Antibody variants against the chaperone NapD

The binder covers a face of the beta sheet of NapD, a chaperone from Colwelliaceae, together with a short loop and the edge of a helix. This surface mixes nonpolar and aromatic side chains with polar groups and exposed backbone.

Target sequence: MTSETTKQAEFHVASFVAQITPTCEDEFKDLITAIPGAEVHAISETGKIVFTIEATQQYIIGNYIDTIKSNTGLLTLAPVYHQYITEE

Starting antibody Fv: VH: EVQLVQSGAEVKKPGSSVKVSCKASGGSFRDRGISWVRQAPGQGLEWMGAIVIIYDSTNYAQKFQGRVTITADESTSTAYMELSSLRSEDTAVYYCAREGGPSMWFGYWGQGTLVTVSS VL: NFMLTQPHSVSESPGKTVTISCTRSSGSITKMPVQWYQQRPGSAPTTVIYENNKRPSGVPDRFSGSIDSSSNSASLTISGLKTEDEADYYCQSFDIDNAAQVFGGGTKLTVL

Modelled complex:
């Protein structure tokens, strides 16, 4: 348990579908795995990857997405889900 | 408690457009996406598309690409689905549904809006 | 790009157990979680199973979900059938390649 905010715990989960150049799949998976709170969930037969990022603030997810978008193997990135919960 | 209330039934002529509204209450509007699902009389459920409100990002089923537009207005907590170039086979009940988690399941459904397309 | 195929109808007596199948036409059923919805006549659907085998709050434990990778299918099992279980049931999963939700064709459950 963390208490980085003294007022309210927030929880954000976003899901994305990424289309990756086939030769860059392992590099992309390593990129995602290195992101705190991120997880690769599935890979399609055409090389599309479903992953999630969990974070305590929306801007943290946004910053990681900016990093992911700079990866040269990324062809497309589509958000497909977002959930925001304040304090349970 | 989350509630989704849709606009009333509509009767439309072929070739026209319809815009169905879906007003959310009982929670933060932008914290989850909204999908639109239709059901023709006596038929199954058919996903049309969704908006991820916080990213202002839409995804549409290929069948409806070019005819459907999904939008959201955060100031009124209302999502909209507009379907253009209506045909008789577009006669259906149109549901809005709120996503319930990262596996993209639908936790809350509106009451449905019957759209009838007839000459 | 894939279809989810369900039987058109199933029937069983009160107190018994029924299983409704949902077969994925291409790609593995295990790629994305499967959900199940119940729809009574004249009503919007409601969720009875999400993430393969989880129940939302308020759904009785006589509803269960399972995955069988060898047959490439998901199943909804309803034990201790009650007359109020008579409804249409739909499976659903996500199509990664099209970024789209896919519903099965639906199954009418009759409780005799």
């Amino acid at each position: 348990m963390t208490s980085e905010t003294t007022k309210q715990a927030e929880f954000h989960v976003a899901s994305f579908v990424a289309q990756i150049t086939p030769t860059c799949e392992d590099e992309f998976k390593d990129l995602i795995t290195a992101i705190p709170g991120a997880e690769v969930h599935a890979i399609s037969e055409t090389g599309k990857i479903v992953f999630t990022i969990e974070a305590t603030q929306q801007y943290i997810i946004g910053n990681y997405i900016d990093t992911i978008k700079s990866n040269t193997g990324l062809l497309t990135l589509a958000p497909v889900y977002h959930q925001y919960i304040t304090e349970e | 408690e989350v509630q989704l209330v849709q606009s009333g039934a509509e009767v439309k002529k072929p070739g026209s457009s319809v815009k169905v509204s879906c007003k959310a209450s009982g929670g933060s509007f932008r914290d989850r996406g909204i999908s639109w699902v239709r059901q023709a009389p006596g038929q199954g459920l058919e996903w049309m598309g969704a908006i991820v409100i916080i990213y202002d990002s839409t995804n549409y089923a290929q069948k409806f690409q070019g005819r459907v537009t999904i939008t959201a207005d955060e100031s009124t907590s209302t999502a909209y689905m507009e379907l253009s170039s209506l045909r008789s086979e577009d006669t259906a009940v149109y549901y809005c549904a709120r996503e319930g988690g990262p596996s993209m399941w639908f936790g809350y459904w509106g009451q449905g809006t019957l759209v009838t397309v007839s000459s | 790009n894939f279809m989810l195929t369900q039987p058109h109808s199933v029937s069983e007596s009160p107190g018994k157990t029924v299983t409704i199948s949902c077969t994925r036409s291409s790609g593995s059923i295990t790629k994305m979680p499967v959900q199940w919805y119940q729809q009574r006549p004249g009503s919007a659907p409601t969720t009875v199973i999400y993430e393969n085998n989880k129940r939302p709050s308020g759904v009785p434990d006589r509803f269960s979900g399972s995955i069988d990778s060898s047959s490439n299918s998901a199943s909804l099992t309803i034990s201790g059938l009650k007359t109020e279980d008579e409804a249409d049931y739909y499976c659903q999963s996500f199509d990664i390649d099209n970024a789209a939700q896919v519903f099965g064709g639906g199954t009418k459950l009759t409780v005799l």

Binder residues are marked HC for the heavy chain or LC for the light chain, and unmarked residues belong to NapD. Numbering runs sequentially along each chain and follows no antibody scheme. Every structure and effect here is a computed prediction, with nothing measured in a laboratory.

1. The first design makes the change HC G101→L, and computed binding goes down from the start. In CDR-H3, the glycine hydrogen-bonds to Y81 through its backbone. The leucine variant cannot be placed reliably on the target, so its contacts are unknown, but a bulky side chain may crowd a loop that runs this close to the sheet.

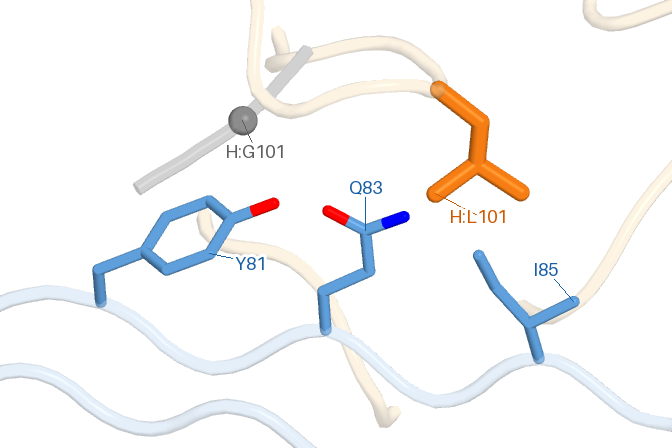
HC G101→L is laid onto the earlier pose, with the old residue in gray, the new one in orange and target Y81, Q83 and I85 in blue. These views use one predicted model apiece and draw its polar contacts as dashes; the text counts only contacts that most of the models share.

2. With HC R32→T, LC F94→M and LC D97→N together, the modelled interface deteriorates sharply. In the starting design, HC R32 rests against Q83 and LC F94 covers V17 and V80, while LC D97 hydrogen-bonds to S44 and T46 and, through its backbone, to K48. No dependable arrangement emerges for the variant, and this design alone cannot divide the blame.

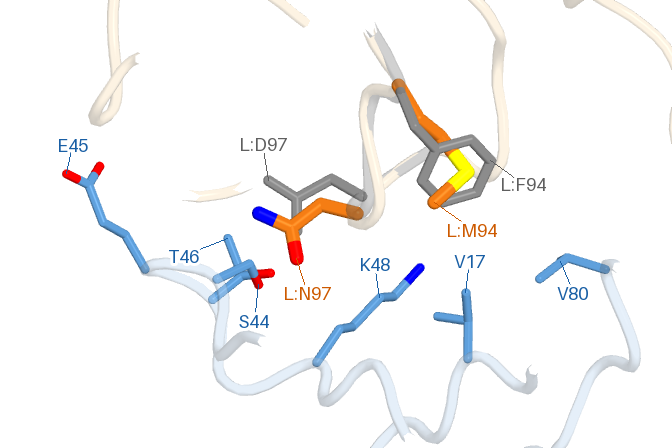
LC D97→N and LC F94→M are overlaid on the earlier pose beside target V17, S44, E45, T46, K48 and V80.

3. On its own, LC F94→M is expected to hurt badly. The phenylalanine in CDR-L3 lays a flat, rigid ring over V17 and V80. Methionine is also nonpolar, but it is thinner and more flexible, and with it the binder's placement becomes uncertain. Shape therefore seems to matter here as well as hydrophobicity. This change could account for the previous result, though it does not clear the other two.

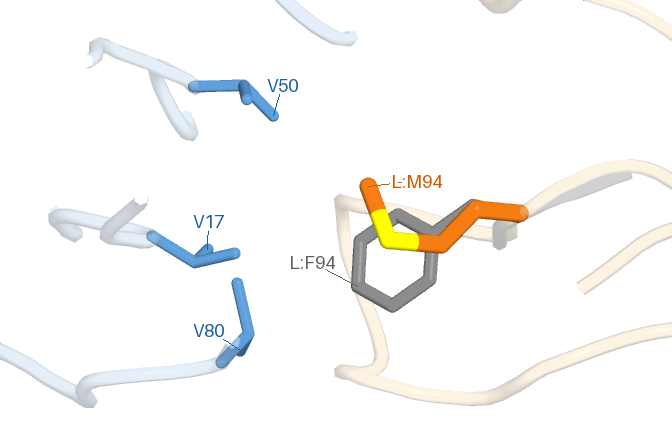
LC F94→M is set on the earlier pose among target V17, V50 and V80.

4. HC G101→Y sends computed binding down relative to the start. An aromatic ring might in principle stack against Y81, the glycine's backbone partner, but the prediction offers no trustworthy complex. As with leucine, a shortage of room is a plausible cause.

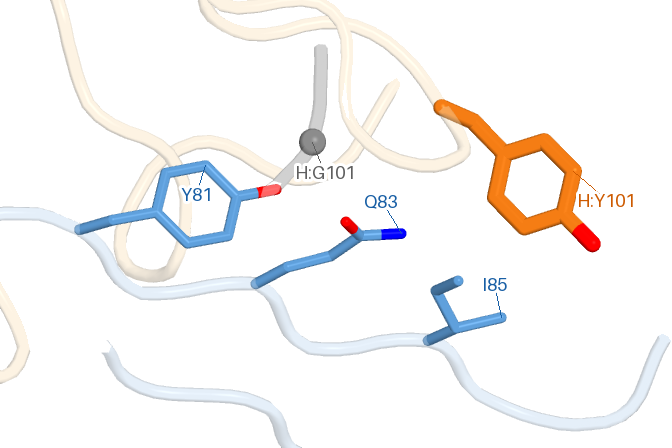
HC G101→Y appears on the earlier pose with target Y81, Q83 and I85.

5. After HC G101→K, the modelled interface deteriorates severely, and the start remains the best design so far. Again the new contacts cannot be read. Lysine brings both length and charge to the spot where glycine approaches Y81, and the cost of partly burying that charge could explain why it fares worse than leucine or tyrosine.

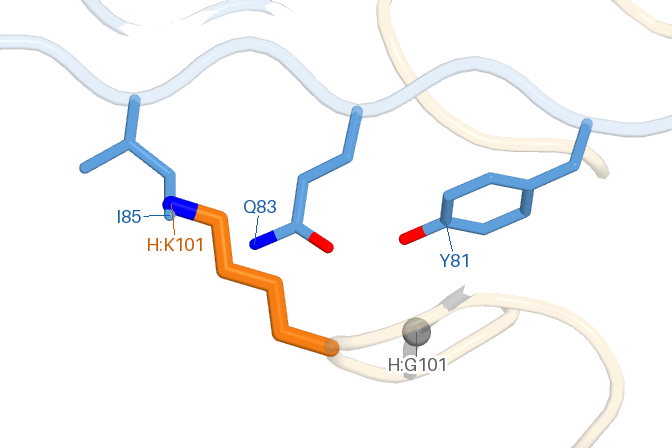
HC G101→K is superimposed on the earlier pose near target Y81, Q83 and I85.

6. The change HC G33→T makes computed binding go up, and it is carried forward. This CDR-H1 glycine only grazes H82, whereas threonine hydrogen-bonds to the backbone of that residue. Its neighbour HC R32 trades packing against Q83 for a hydrogen bond to the Y84 backbone, and HC Y55 loses touch with A14. A short hydroxyl side chain suits an exposed strand, and replacing glycine may also steady the loop.

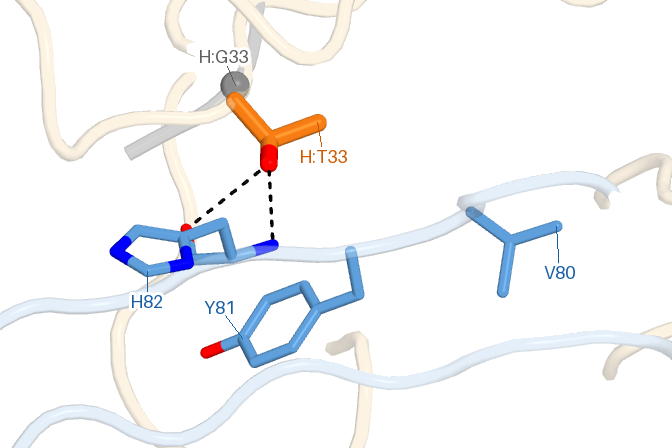
HC G33→T is shown with target V80, Y81 and H82.

7. Combining HC I54→Q, HC G100→S and LC G27→R is expected to hurt, compared with design 6. The glutamine keeps the isoleucine's partners, Q58 and H82, the serine only brushes Y81 and Q83, and the arginine settles against E45. HC Y55 regains A14, but HC R32 loses its bond to Y84 and LC M32 leaves V50. A polar amide may pack less well than isoleucine, although no single cause is isolated.

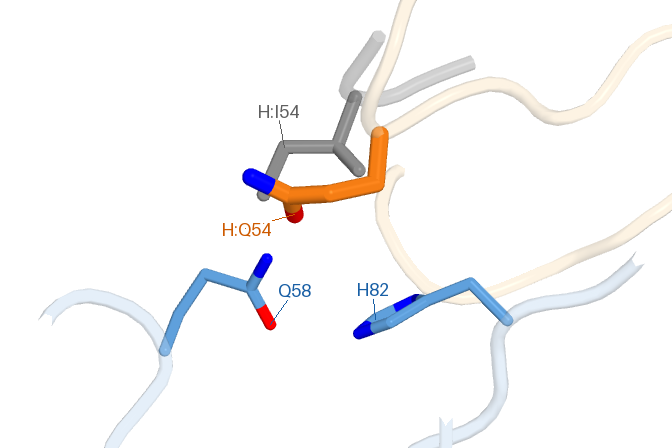
HC I54→Q is drawn beside target Q58 and H82.

8. HC P102→F leaves computed binding about level, so it is not kept. The CDR-H3 proline lies against V13, while the phenylalanine reaches H41 instead. Meanwhile HC R32 gives up its bond to Y84, HC V52 parts from H82 and LC M32 from V50. There seems to be room for a ring here, with the new contact perhaps offsetting the losses.

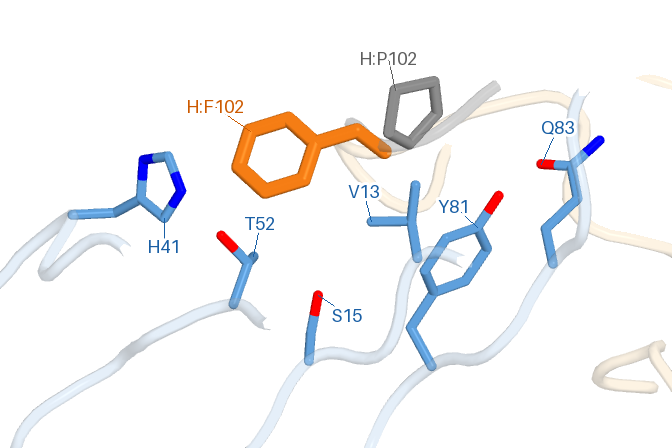
HC P102→F appears among target V13, S15, H41, T52, Y81 and Q83.

9. When HC Y55→T is paired with HC P102→E, computed binding goes down steeply. In design 6 the CDR-H2 tyrosine packs against F16 and P79 and hydrogen-bonds to Q58, and the proline meets V13. The variant has no reliable position on NapD. Threonine is probably too short to do the tyrosine's work, and glutamate would bring charge to a nonpolar contact, so either or both could be responsible.

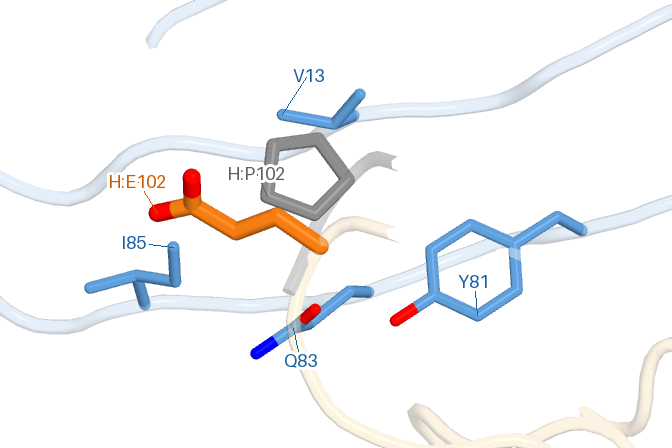
HC P102→E is shown near target V13, Y81, Q83 and I85.

10. With HC G101→A, the modelled interface holds about steady, and design 6 stays the best design so far. The backbone hydrogen bond moves from Y81 to Q83, while HC M104 loses Y81 and LC M32 loses V50. Taken with leucine, tyrosine and lysine, which were tried on the starting design, this suggests that the position needs a small residue, though not strictly glycine.

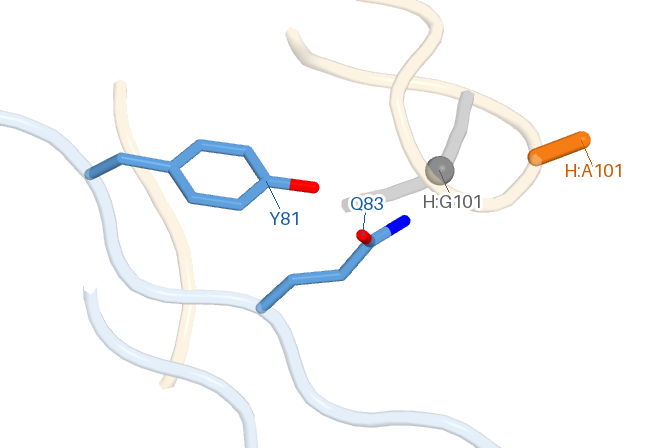
HC G101→A sits beside target Y81 and Q83.

11. Next comes LC A99→I, and the modelled interface improves, making this the best design so far. The CDR-L3 alanine hardly reaches V80, but isoleucine packs against V17, on the patch that LC F94 also covers. Elsewhere the HC G100 backbone gains a hydrogen bond to Q83, and LC M32 slips off V50. The larger branched side chain probably fills spare space over a nonpolar part of the sheet.

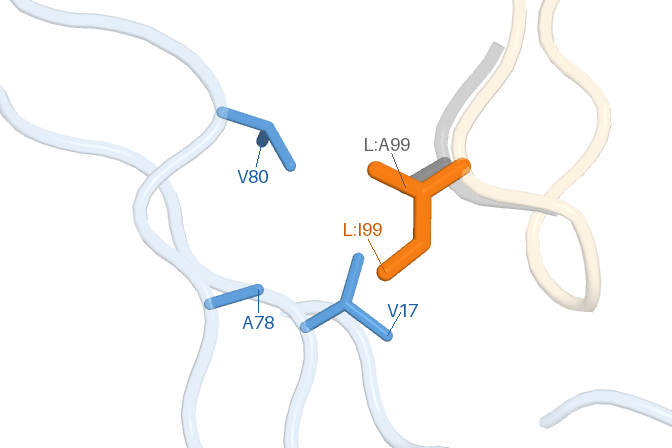
LC A99→I is drawn with target V17, A78 and V80.

12. Added to design 11, HC R32→M and LC K31→L are expected to help, and both are kept. The methionine gives up the arginine's bond to the Y84 backbone and only skims H82. The leucine stays against A42 but lacks the lysine's bond to the I43 backbone. HC D31 gains a hydrogen bond to H82 and HC P102 meets Y81, while contacts lapse between HC V52 and H82, HC G100 and Q83, and LC F94 and V80. These shifts do not readily explain the gain, which may owe something to removing positive charge.

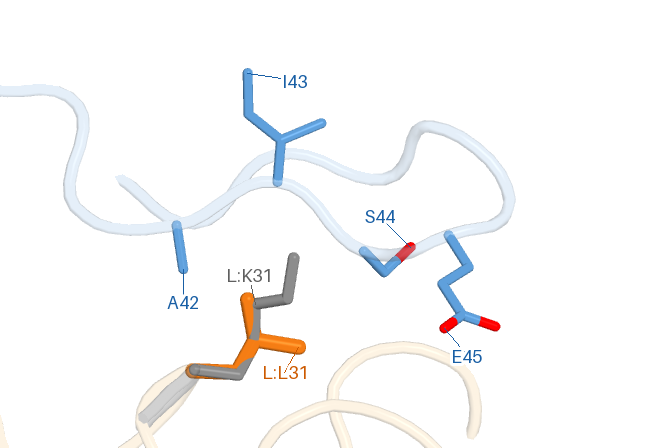
LC K31→L is shown alongside target A42, I43, S44 and E45.

13. HC Y55→L takes computed binding down from design 12. The tyrosine spans A14, F16 and P79 and hydrogen-bonds to Q58, whereas leucine retains only P79. The bond from HC D31 to H82 also disappears. Like the threonine in design 9, leucine lacks the reach of a ring tipped with a hydroxyl, which this site between sheet and helix appears to favor.

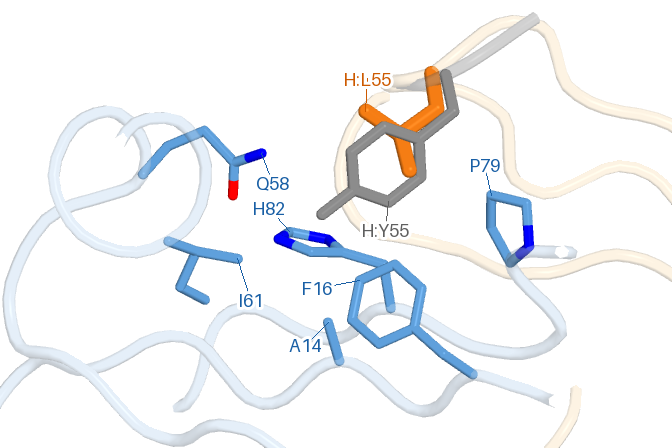
HC Y55→L appears with target A14, F16, Q58, I61, P79 and H82.

14. With HC D31→F, HC E99→I and HC G100→L, computed binding goes up from design 12, and all three changes are carried forward. The aspartate contacts H82 and Y84, and the phenylalanine, though it forfeits the hydrogen bond to H82, covers both and extends to H12 and Q58. Isoleucine keeps the glutamate's packing against Y81 without its charge, and leucine rests on Q83, which glycine scarcely reached. Nearby, HC S28 meets Y84, HC Y55 shifts its hydrogen bond from Q58 to H82, and HC G101 and HC P102 loosen their hold on Y81. Broader nonpolar coverage is a likely explanation, but the credit belongs to the group.

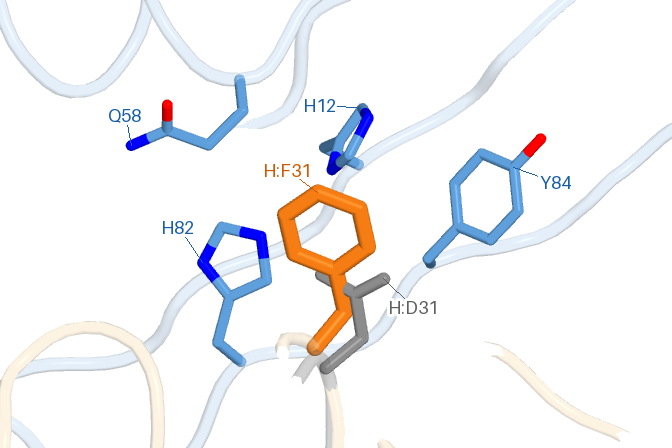
HC D31→F is drawn among target H12, Q58, H82 and Y84.

15. Under HC N59→M, HC P102→V and LC D97→Q, the modelled interface deteriorates greatly against design 14. Methionine touches V80 but cannot replace the asparagine's hydrogen bond to the P79 backbone, which HC S57 now takes up. Valine contacts H41 and T52, where proline lay lightly by Y81. Glutamine keeps the aspartate's bonds to T46 and K48 but drops S44. Although HC G101 regains Y81, packing is lost from HC Y55 to F16, HC L100 to Q83 and LC F94 to V80, suggesting that the changes jointly disturb the fit of both chains.

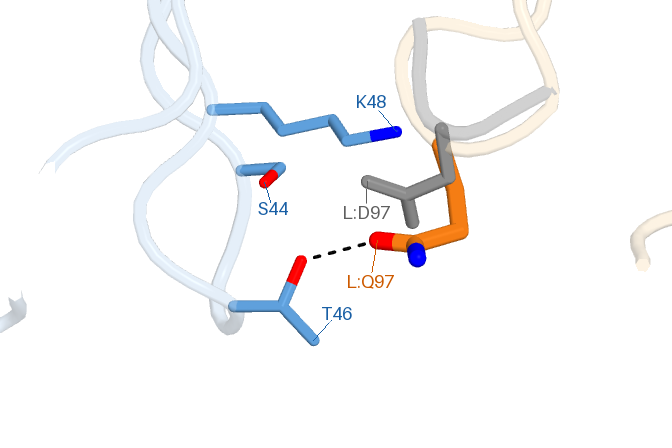
LC D97→Q is shown next to target S44, T46 and K48.

16. The set HC N59→W, HC P102→V and LC I99→W is expected to hurt heavily, again relative to design 14. HC W59 lies against A78 and loses the bond to the P79 backbone. LC W99 bonds to that backbone and packs against V80, but abandons V17. The valine again meets H41 and T52, with a backbone bond to Y81. HC L100 leaves Q83, HC M104 leaves Y81, and LC L31 slides from A42 to S44. The large tryptophans may push the binder out of position, but this design and the previous one both lose HC N59 and introduce HC V102, so the causes cannot be separated.

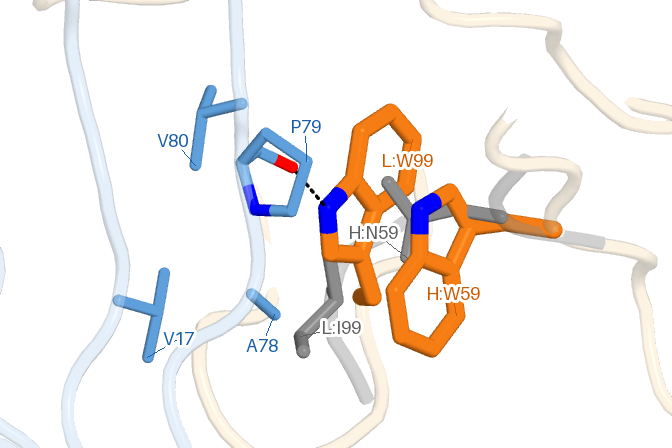
LC I99→W and HC N59→W appear with target V17, A78, P79 and V80.

Design 14 is the best overall, with a confidently modelled interface and predicted binding far above the start. It carries HC D31→F, HC R32→M, HC G33→T, HC E99→I, HC G100→L, LC K31→L and LC A99→I.

Its sequence: VH: EVQLVQSGAEVKKPGSSVKVSCKASGGSFRFMTISWVRQAPGQGLEWMGAIVIIYDSTNYAQKFQGRVTITADESTSTAYMELSSLRSEDTAVYYCARILGPSMWFGYWGQGTLVTVSS VL: NFMLTQPHSVSESPGKTVTISCTRSSGSITLMPVQWYQQRPGSAPTTVIYENNKRPSGVPDRFSGSIDSSSNSASLTISGLKTEDEADYYCQSFDIDNIAQVFGGGTKLTVL

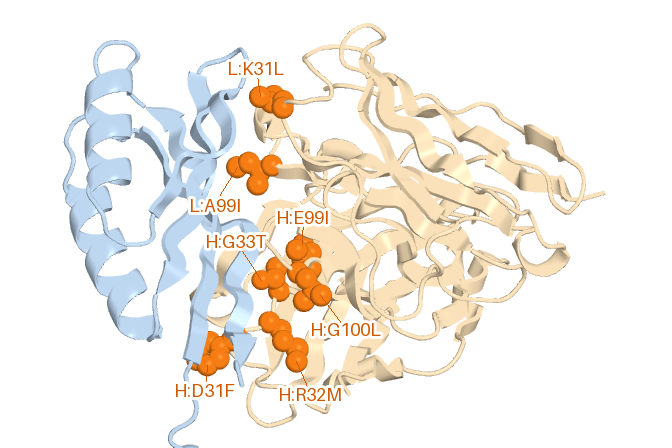
The whole final complex shows NapD in pale blue and the binder in pale orange, with side chains that differ from the start as orange spheres.

The predictions favor a heavy chain that follows the strand from P79 to Y84. Short polar side chains at HC T33 and HC N59 bond to its backbone, an aromatic HC Y55 reaches F16, P79 and H82, and HC position 101 stays as small as glycine or alanine. Nonpolar HC F31, HC I99 and HC L100 are favored as a set, adding to the packing from HC V52, HC I54 and HC M104. Uncharged HC M32 and LC L31 are likewise supported only as a pair.

On the light chain, the predictions favor a ring at LC F94 and a branched aliphatic residue at LC I99 over the patch formed by V17 and V80, with LC I96 and the hydrogen-bonding LC D97 holding the region around S44 and K48. They argue against bulky side chains at HC position 101, methionine in place of LC F94 and leucine in place of HC Y55. More tentatively, since the evidence comes from combined changes, they discourage replacing HC I54, HC N59 or LC D97.